The target is the protein HitA, a member of the histidine triad family from bacteria; the sequence used here may cover only one domain. Its binding site consists mostly of loops, with a few helix and strand residues, and mixes nonpolar side chains with charged and polar groups.

The target sequence is: MDNCIFCKIAAKEIPAQTVYEDGEMVCFKDINPAAPLHLLLIPKVHFDSLAHAAPEHQPLLGKMMLKVPEIAKASGLTDGFKTLINTGKGGGQEVFHLHIHIMGTPV

The starting design is a minibinder of 93 residues: NKSEKELKEIKKIFYKKRKEIKEDLIEEGFELLEKKQRPPNFGIDENTGTPYLGFRYKVRYKGEKYLLYWFLMIYKENGELVIKMKPFVQKLQ

A model of the two together, with the target as the first chain:
Amino acid sequence: MDNCIFCKIAAKEIPAQTVYEDGEMVCFKDINPAAPLHLLLIPKVHFDSLAHAAPEHQPLLGKMMLKVPEIAKASGLTDGFKTLINTGKGGGQEVFHLHIHIMGTPV
Amino acid sequence: NKSEKELKEIKKIFYKKRKEIKEDLIEEGFELLEKKQRPPNFGIDENTGTPYLGFRYKVRYKGEKYLLYWFLMIYKENGELVIKMKPFVQKLQ
Repeated sequence: MDNCIFCKIAAKEIPAQTVYEDGEMVCFKDINPAAPLHLLLIPKVHFDSLAHAAPEHQPLLGKMMLKVPEIAKASGLTDGFKTLINTGKGGGQEVFHLHIHIMGTPV
Repeated sequence: NKSEKELKEIKKIFYKKRKEIKEDLIEEGFELLEKKQRPPNFGIDENTGTPYLGFRYKVRYKGEKYLLYWFLMIYKENGELVIKMKPFVQKLQ
């Protein structure tokens, strides 16, 4: 927790370009984008990855997934977007705080 | 709040410091693992109005991989620009 950059962003200890926030999640621009628009949607509660999700996370994960298209549309991704969750080292995950990549080219 | 000239000067100071940090990493034996770096994240903190520059390097050092983050912040104290930095290290698994 103290050694997690995404927790610090969620706690406002590190600045970020936030595009959406509520009581349970925050979405901000990736500091090293891989697309013309590259957003990270994270829960405010920390768990390492999708493989570490527990039954108690079910309502949060549902809310996050439903929020993805709303954030994408509001950000100009109206002609489609990529949604990606890297899970574990073998899946290419580098920061071990669950995050959903939302990527595309705004119209 | 800040003039266009002031922001341009602040960006120059930030980019110079980022270059120094990169050179220090290489000199200390860090191997940069990313071939291409996208532009660093320059912004103004909405709550404080403080200009900042965020960037990261993916590196190998003594056989281990890390994400090294820096968040440079600039303040005006007694008429002088003062850089404060907040480094953060994330070991890759």

All structures and binding outcomes described here are computed, with no measured affinities behind them. In the starting model, the binder meets the target with four strands and nearby loops. Each mutant is made from the running best, initially the starting design, and compared with it.

F55I replaces Phe55, on the binder's second strand, which only grazes target Ile31. Predicted binding is essentially unchanged, and the substitution is not kept. Ile55 makes the same marginal contact. Nearby, binder Arg56 loses its salt bridge to target Glu94 while its backbone gains a hydrogen bond to target Asn32. Position 55 probably contributes too little for an exchange of nonpolar side chains to matter.

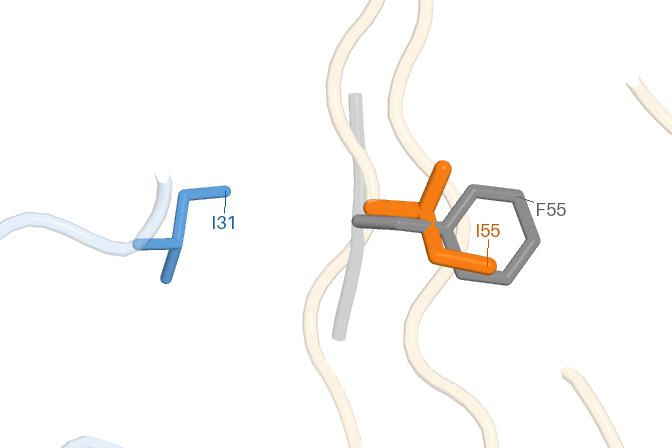
F55I beside target Ile31, with the old side chain in gray, the new one in orange and the target in blue. Only one of the repeated predictions is pictured each time, with dashes for its possible hydrogen bonds; the text counts only contacts that most of the models share.

L92K puts a charge in place of binder Leu92, a loop residue near the C terminus that rests against target Glu94. The predicted effect is strongly negative, and leucine stays. The mutant yields no reliable bound arrangement, so its contacts cannot be read. Although lysine might seem a natural partner for glutamate, the nonpolar bulk of leucine may matter more, perhaps by supporting this end of the binder.

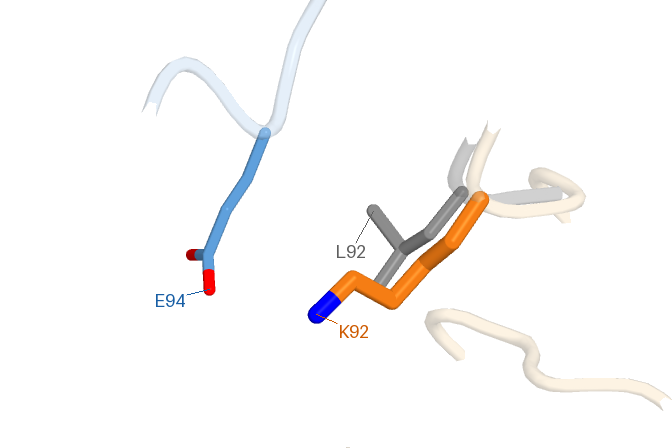
The L92K substitution and target Glu94.

L67H alters the third strand, where binder Leu67 lies at the edge of contact with target Glu94 and Val95. Predicted binding stays about level, so the starting design remains the running best. His67 packs against Glu94 and forms a hydrogen bond with it, but the salt bridge from binder Arg56 to that glutamate disappears. One polar interaction appears to replace another with no net gain.

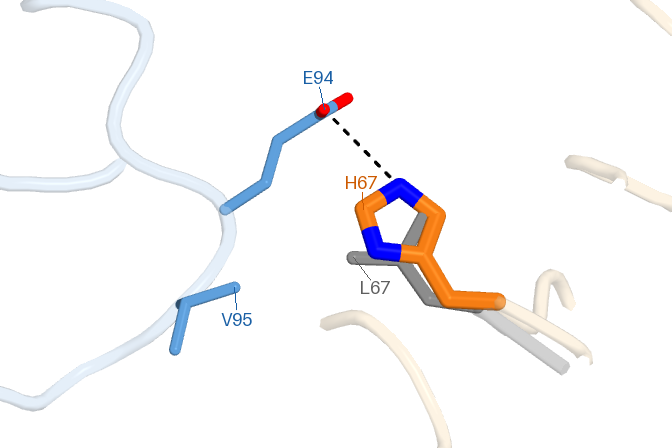
L67H with target Glu94 and Val95.

N41L exchanges Asn41, which contacts target Ile31 from the binder's first strand, for a nonpolar residue of similar size. Predicted binding is improved, and this mutant becomes the running best. Leu41 keeps the Ile31 contact and also reaches target Gln17, while binder Arg38 gains a hydrogen bond to the backbone of target Asn32. Leucine probably suits the surface of Ile31 better than an amide, which is costly to shield from water without a polar partner.

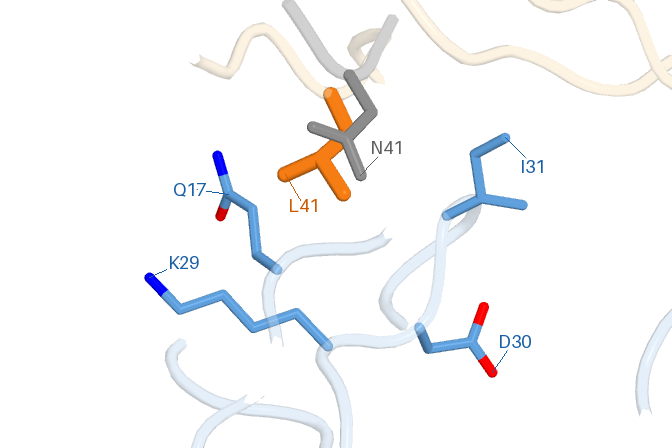
N41L among target Gln17, Lys29, Asp30 and Ile31.

F88R changes Phe88, on the binder's fourth strand, whose ring lies against target Asn3, Cys4, Ile5 and Lys8. The substitution is predicted to destabilize the complex severely and is dropped. No dependable placement of the binder emerges. A plausible explanation is that arginine gives up the ring's packing while bringing a positive charge close to Lys8.

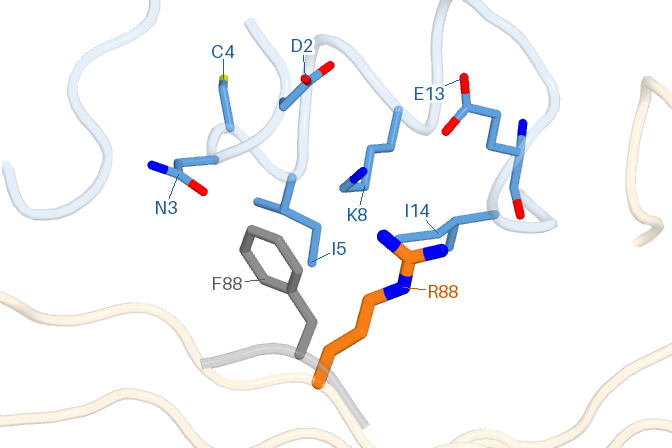
The F88R mutant laid onto the earlier design's pose, with target Asp2, Asn3, Cys4, Ile5, Lys8, Glu13 and Ile14.

Y52F removes the hydroxyl from binder Tyr52 on the second strand. In the running best, this tyrosine covers target Pro15 and Ala16 and forms a hydrogen bond to the backbone of target Gln17. The change is computed to be favorable and is carried forward with N41L. Phe52 packs against all three residues. Binder Met73 now meets Pro15, and binder Leu41 trades its Gln17 contact for one with target Lys29. The ring seems to be the useful part, and losing the hydroxyl may let it and its neighbors settle more comfortably.

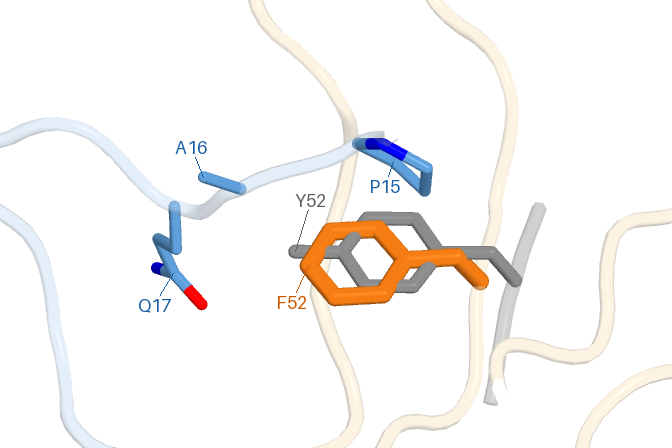
Y52F next to target Pro15, Ala16 and Gln17.

R38V shortens binder Arg38, a loop residue that touches target Asn32 and Ala34 and donates a hydrogen bond to the Asn32 backbone. Predicted binding is reduced, and arginine is retained. Val38 lies against target Asn32 and Pro33, but its side chain cannot form a hydrogen bond. Nonpolar contact alone apparently does not make up for arginine's reach and polar tip.

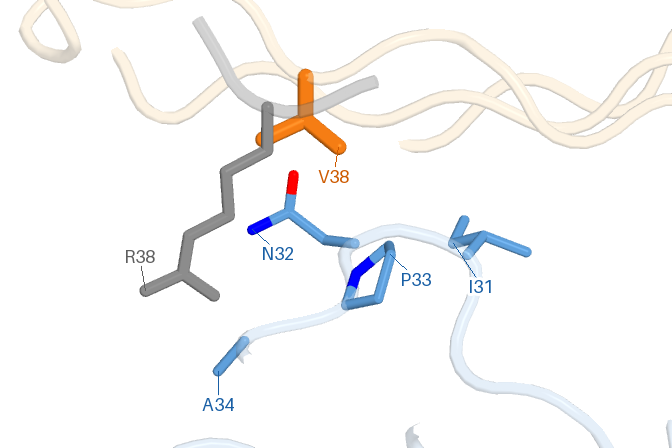
R38V with target Ile31, Asn32, Pro33 and Ala34.

P40F introduces an aromatic ring at binder Pro40, a loop residue in faint contact with target Ile31. This substitution is expected to hurt binding and is set aside. Phe40 engages Ile31 no more than proline does. Binder Leu41 gains a backbone-to-backbone hydrogen bond with Ile31, but binder Arg38 loses its hydrogen bond to target Asn32 and its contact with target Ala34, and binder Phe52 leaves target Gln17. Proline's rigidity may help hold the loop that presents Arg38.

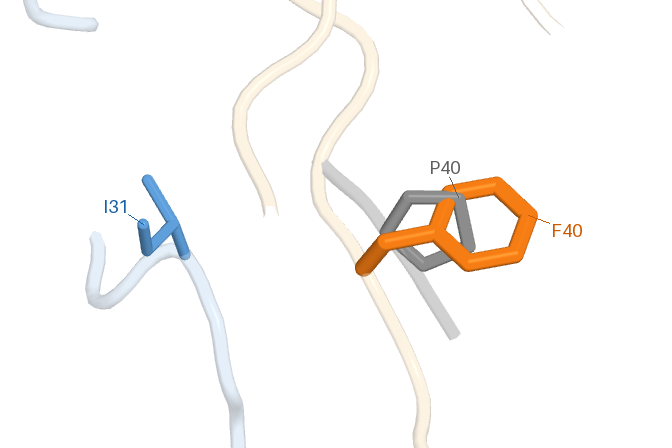
The P40F substitution near target Ile31.

F52D places a short acidic side chain where binder Phe52 spans target Pro15, Ala16 and Gln17. The result is computed to be highly unfavorable, and the running best stands. Asp52 retains only the Gln17 contact. The wider interface also rearranges: binder Leu41 loses target Ile31, and binder Gln90 shifts its hydrogen bonding from the backbone of target Glu94 to that of target Asn3 and Ile5. Together with Y52F, this suggests that a nonpolar ring over Pro15 and Ala16 helps seat the binder.

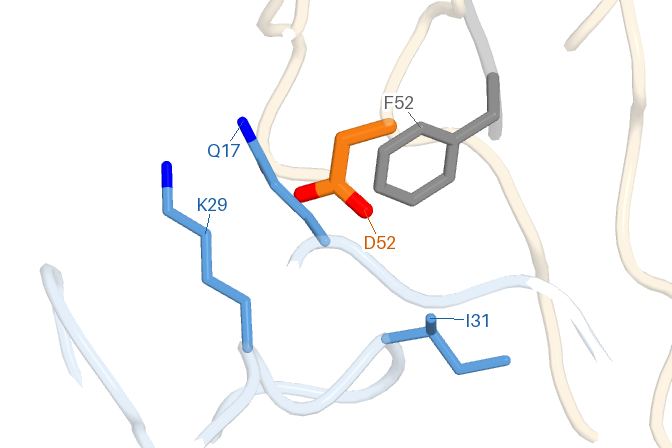
F52D with the old binder laid onto the new pose, showing target Gln17, Lys29 and Ile31.

L41F enlarges binder Leu41, which sits against target Lys29 and Ile31. The predicted effect is negative, so leucine is kept. Phe41 holds both contacts and adds target Gln17, but other binder residues give way: Phe52 loses Gln17, Met73 loses target Pro15, and Lys86 loses its hydrogen bond to the backbone of target Glu13. The position seems to suit a medium nonpolar side chain, with a larger one crowding its neighbors.

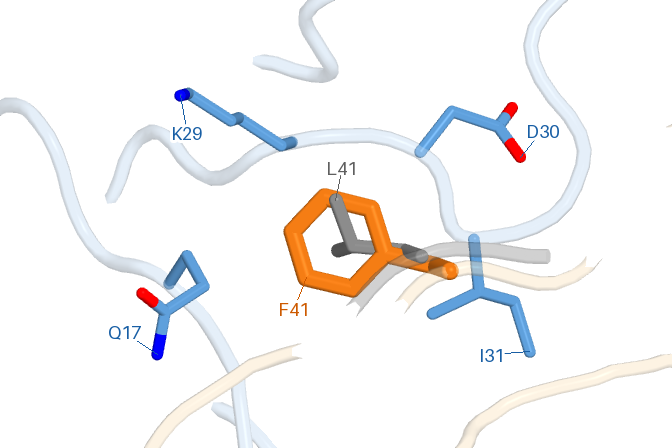
L41F among target Gln17, Lys29, Asp30 and Ile31.

F88L substitutes an aliphatic side chain for binder Phe88, which in this comparison contacts target Lys8 and Ile14. Predicted binding is reduced, and the mutant is not carried forward. Leu88 touches both residues as well as target Ile5, so the contacts alone do not explain the loss. Since arginine also fares poorly here, the broad, flat shape of phenylalanine may be what fits this patch.

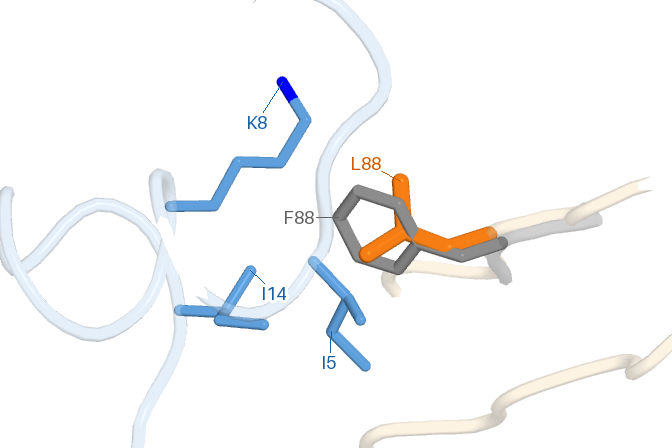
F88L beside target Ile5, Lys8 and Ile14.

R38H puts an imidazole ring in place of binder Arg38, with its hydrogen bond to the target Asn32 backbone and its packing against Asn32 and Ala34. The substitution is predicted to destabilize the complex and is discarded. His38 keeps only the packing against Asn32. Histidine can donate hydrogen bonds, but it is probably too short to reproduce this one.

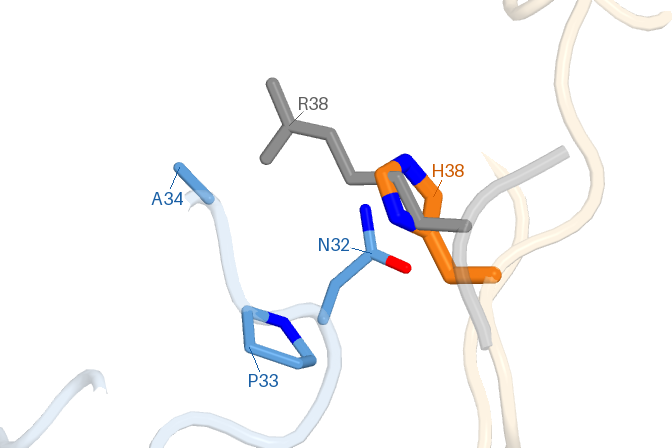
R38H with target Asn32, Pro33 and Ala34.

N47D adds a negative charge at binder Asn47, a loop residue lying against target Lys12. The computed effect is roughly neutral, and asparagine remains. Asp47 does form a salt bridge with Lys12. Such pairs often yield little when exposed to water, because their attraction is offset by lost hydration, and that may be the case here.

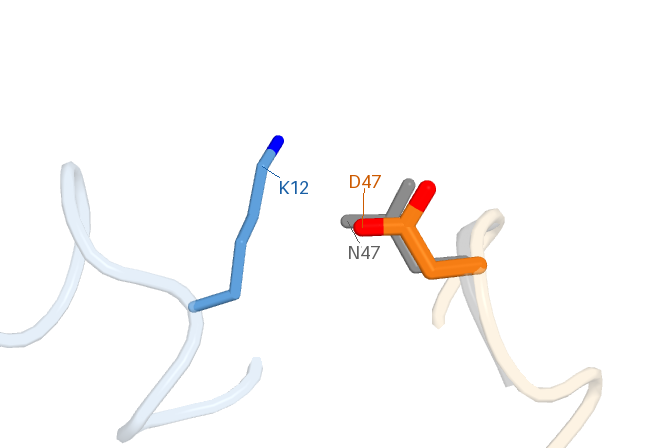
The N47D substitution and target Lys12.

R38D reverses the charge of binder Arg38, the residue that reaches target Ala34 and the Asn32 backbone. Predicted binding is greatly reduced, and arginine again stays. Asp38 merely brushes Asn32, and a new contact between binder Leu41 and target Gln17 does not compensate. Like valine and histidine, aspartate lacks the hydrogen bond. It also gives up nearly all the packing, and its charge may be poorly tolerated near backbone carbonyls, which could account for the larger loss.

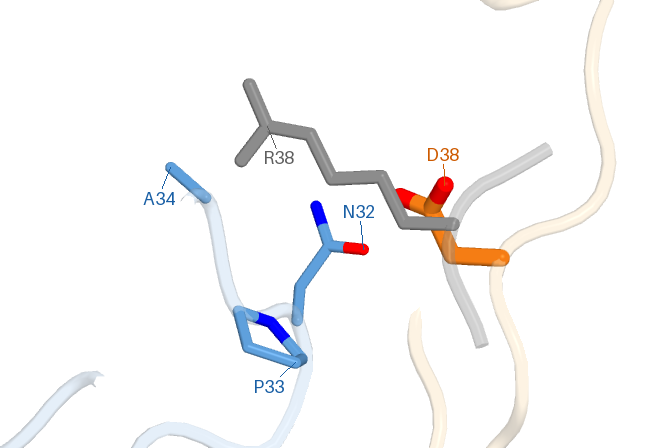
R38D with target Asn32, Pro33 and Ala34.

D45F replaces Asp45, which touches target Pro15 from the binder's first strand, with a large nonpolar residue. The change is computed to be unfavorable and is not adopted. Phe45 covers target Pro15 and Ala16, but binder Phe52 loses those same contacts, and binder Phe71 loses target Ile5. The new ring appears to compete for a surface that is already well occupied.

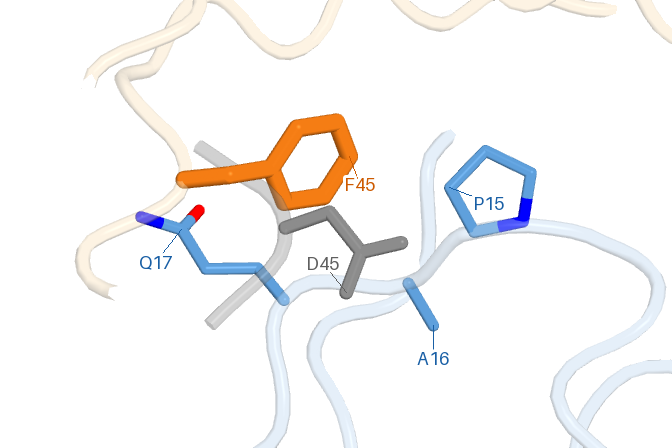
D45F next to target Pro15, Ala16 and Gln17.

E46S trims binder Glu46, a loop residue that only skims target Ala16 and Thr18. The predicted effect is strongly positive, and this mutant becomes the running best. Ser46 forms a backbone-to-backbone hydrogen bond with Ala16, makes another hydrogen bond to the Thr18 backbone and packs against Thr18. Neighboring binder Asp45 also gains a hydrogen bond to the Ala16 backbone. A small, uncharged polar side chain probably lets the loop approach closely enough to pair with the target's main chain.

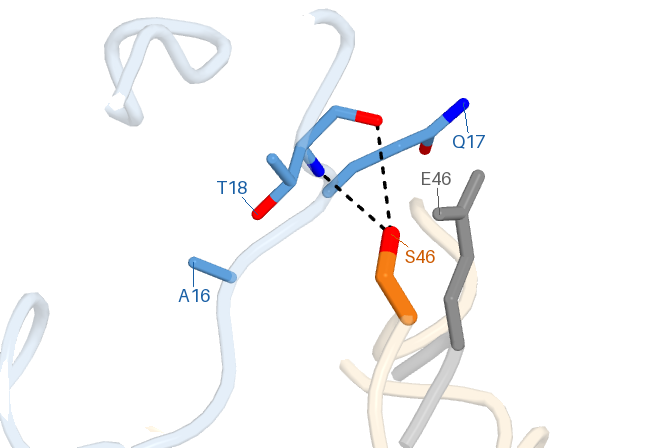
E46S alongside target Ala16, Gln17 and Thr18.

The best design overall is N41L/Y52F/E46S. Its predicted binding is much improved over that of the starting design, and its interface is modelled with confidence.

Its sequence is: NKSEKELKEIKKIFYKKRKEIKEDLIEEGFELLEKKQRPPLFGIDSNTGTPFLGFRYKVRYKGEKYLLYWFLMIYKENGELVIKMKPFVQKLQ

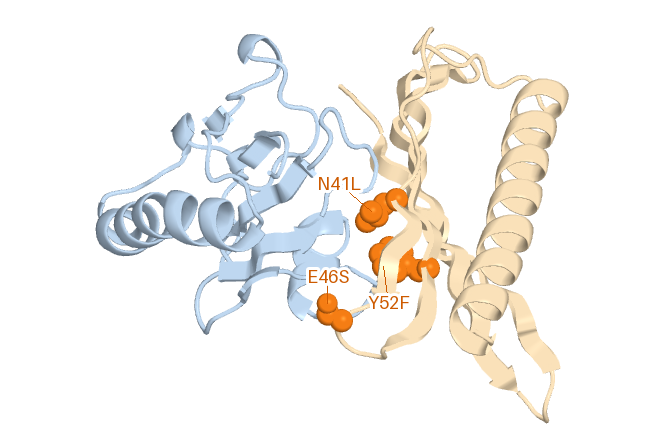
The whole final complex, with the target in pale blue, the binder in pale orange and the side chains that differ from the start as orange spheres.

Against HitA, the predictions favor a binder that covers the nonpolar patches with well-sized side chains and forms hydrogen bonds to the backbone of the adjoining loops. For packing, they favor phenylalanine at binder position 52 over target Pro15 to Gln17, phenylalanine at 88 against target Ile5 and Lys8, and leucine at 41 against target Lys29 and Ile31. For backbone recognition, they favor a small polar serine at 46, facing target Ala16 and Thr18, and a long arginine donor at 38, facing target Asn32. Binder Pro40 and Leu92 are also preferred to the replacements tried, though neither is a main contact in the final model. In that model, binder Tyr69 and Phe71 pack against target Ile5 and Ile31, and binder Arg56 and Lys58 form salt bridges with target Glu94, but no substitution tests them directly.

The predictions disfavor the charges tried at binder positions 52, 88 and 92, leucine in place of the ring at 88, and shorter or acidic side chains at 38. They also disfavor added rings at 40, 41 and 45, where existing contacts are displaced. New side-chain pairings with target Lys12 or Glu94 bring no clear predicted benefit, whereas the largest predicted gain accompanies close hydrogen bonding to the target backbone at Ala16 and Thr18.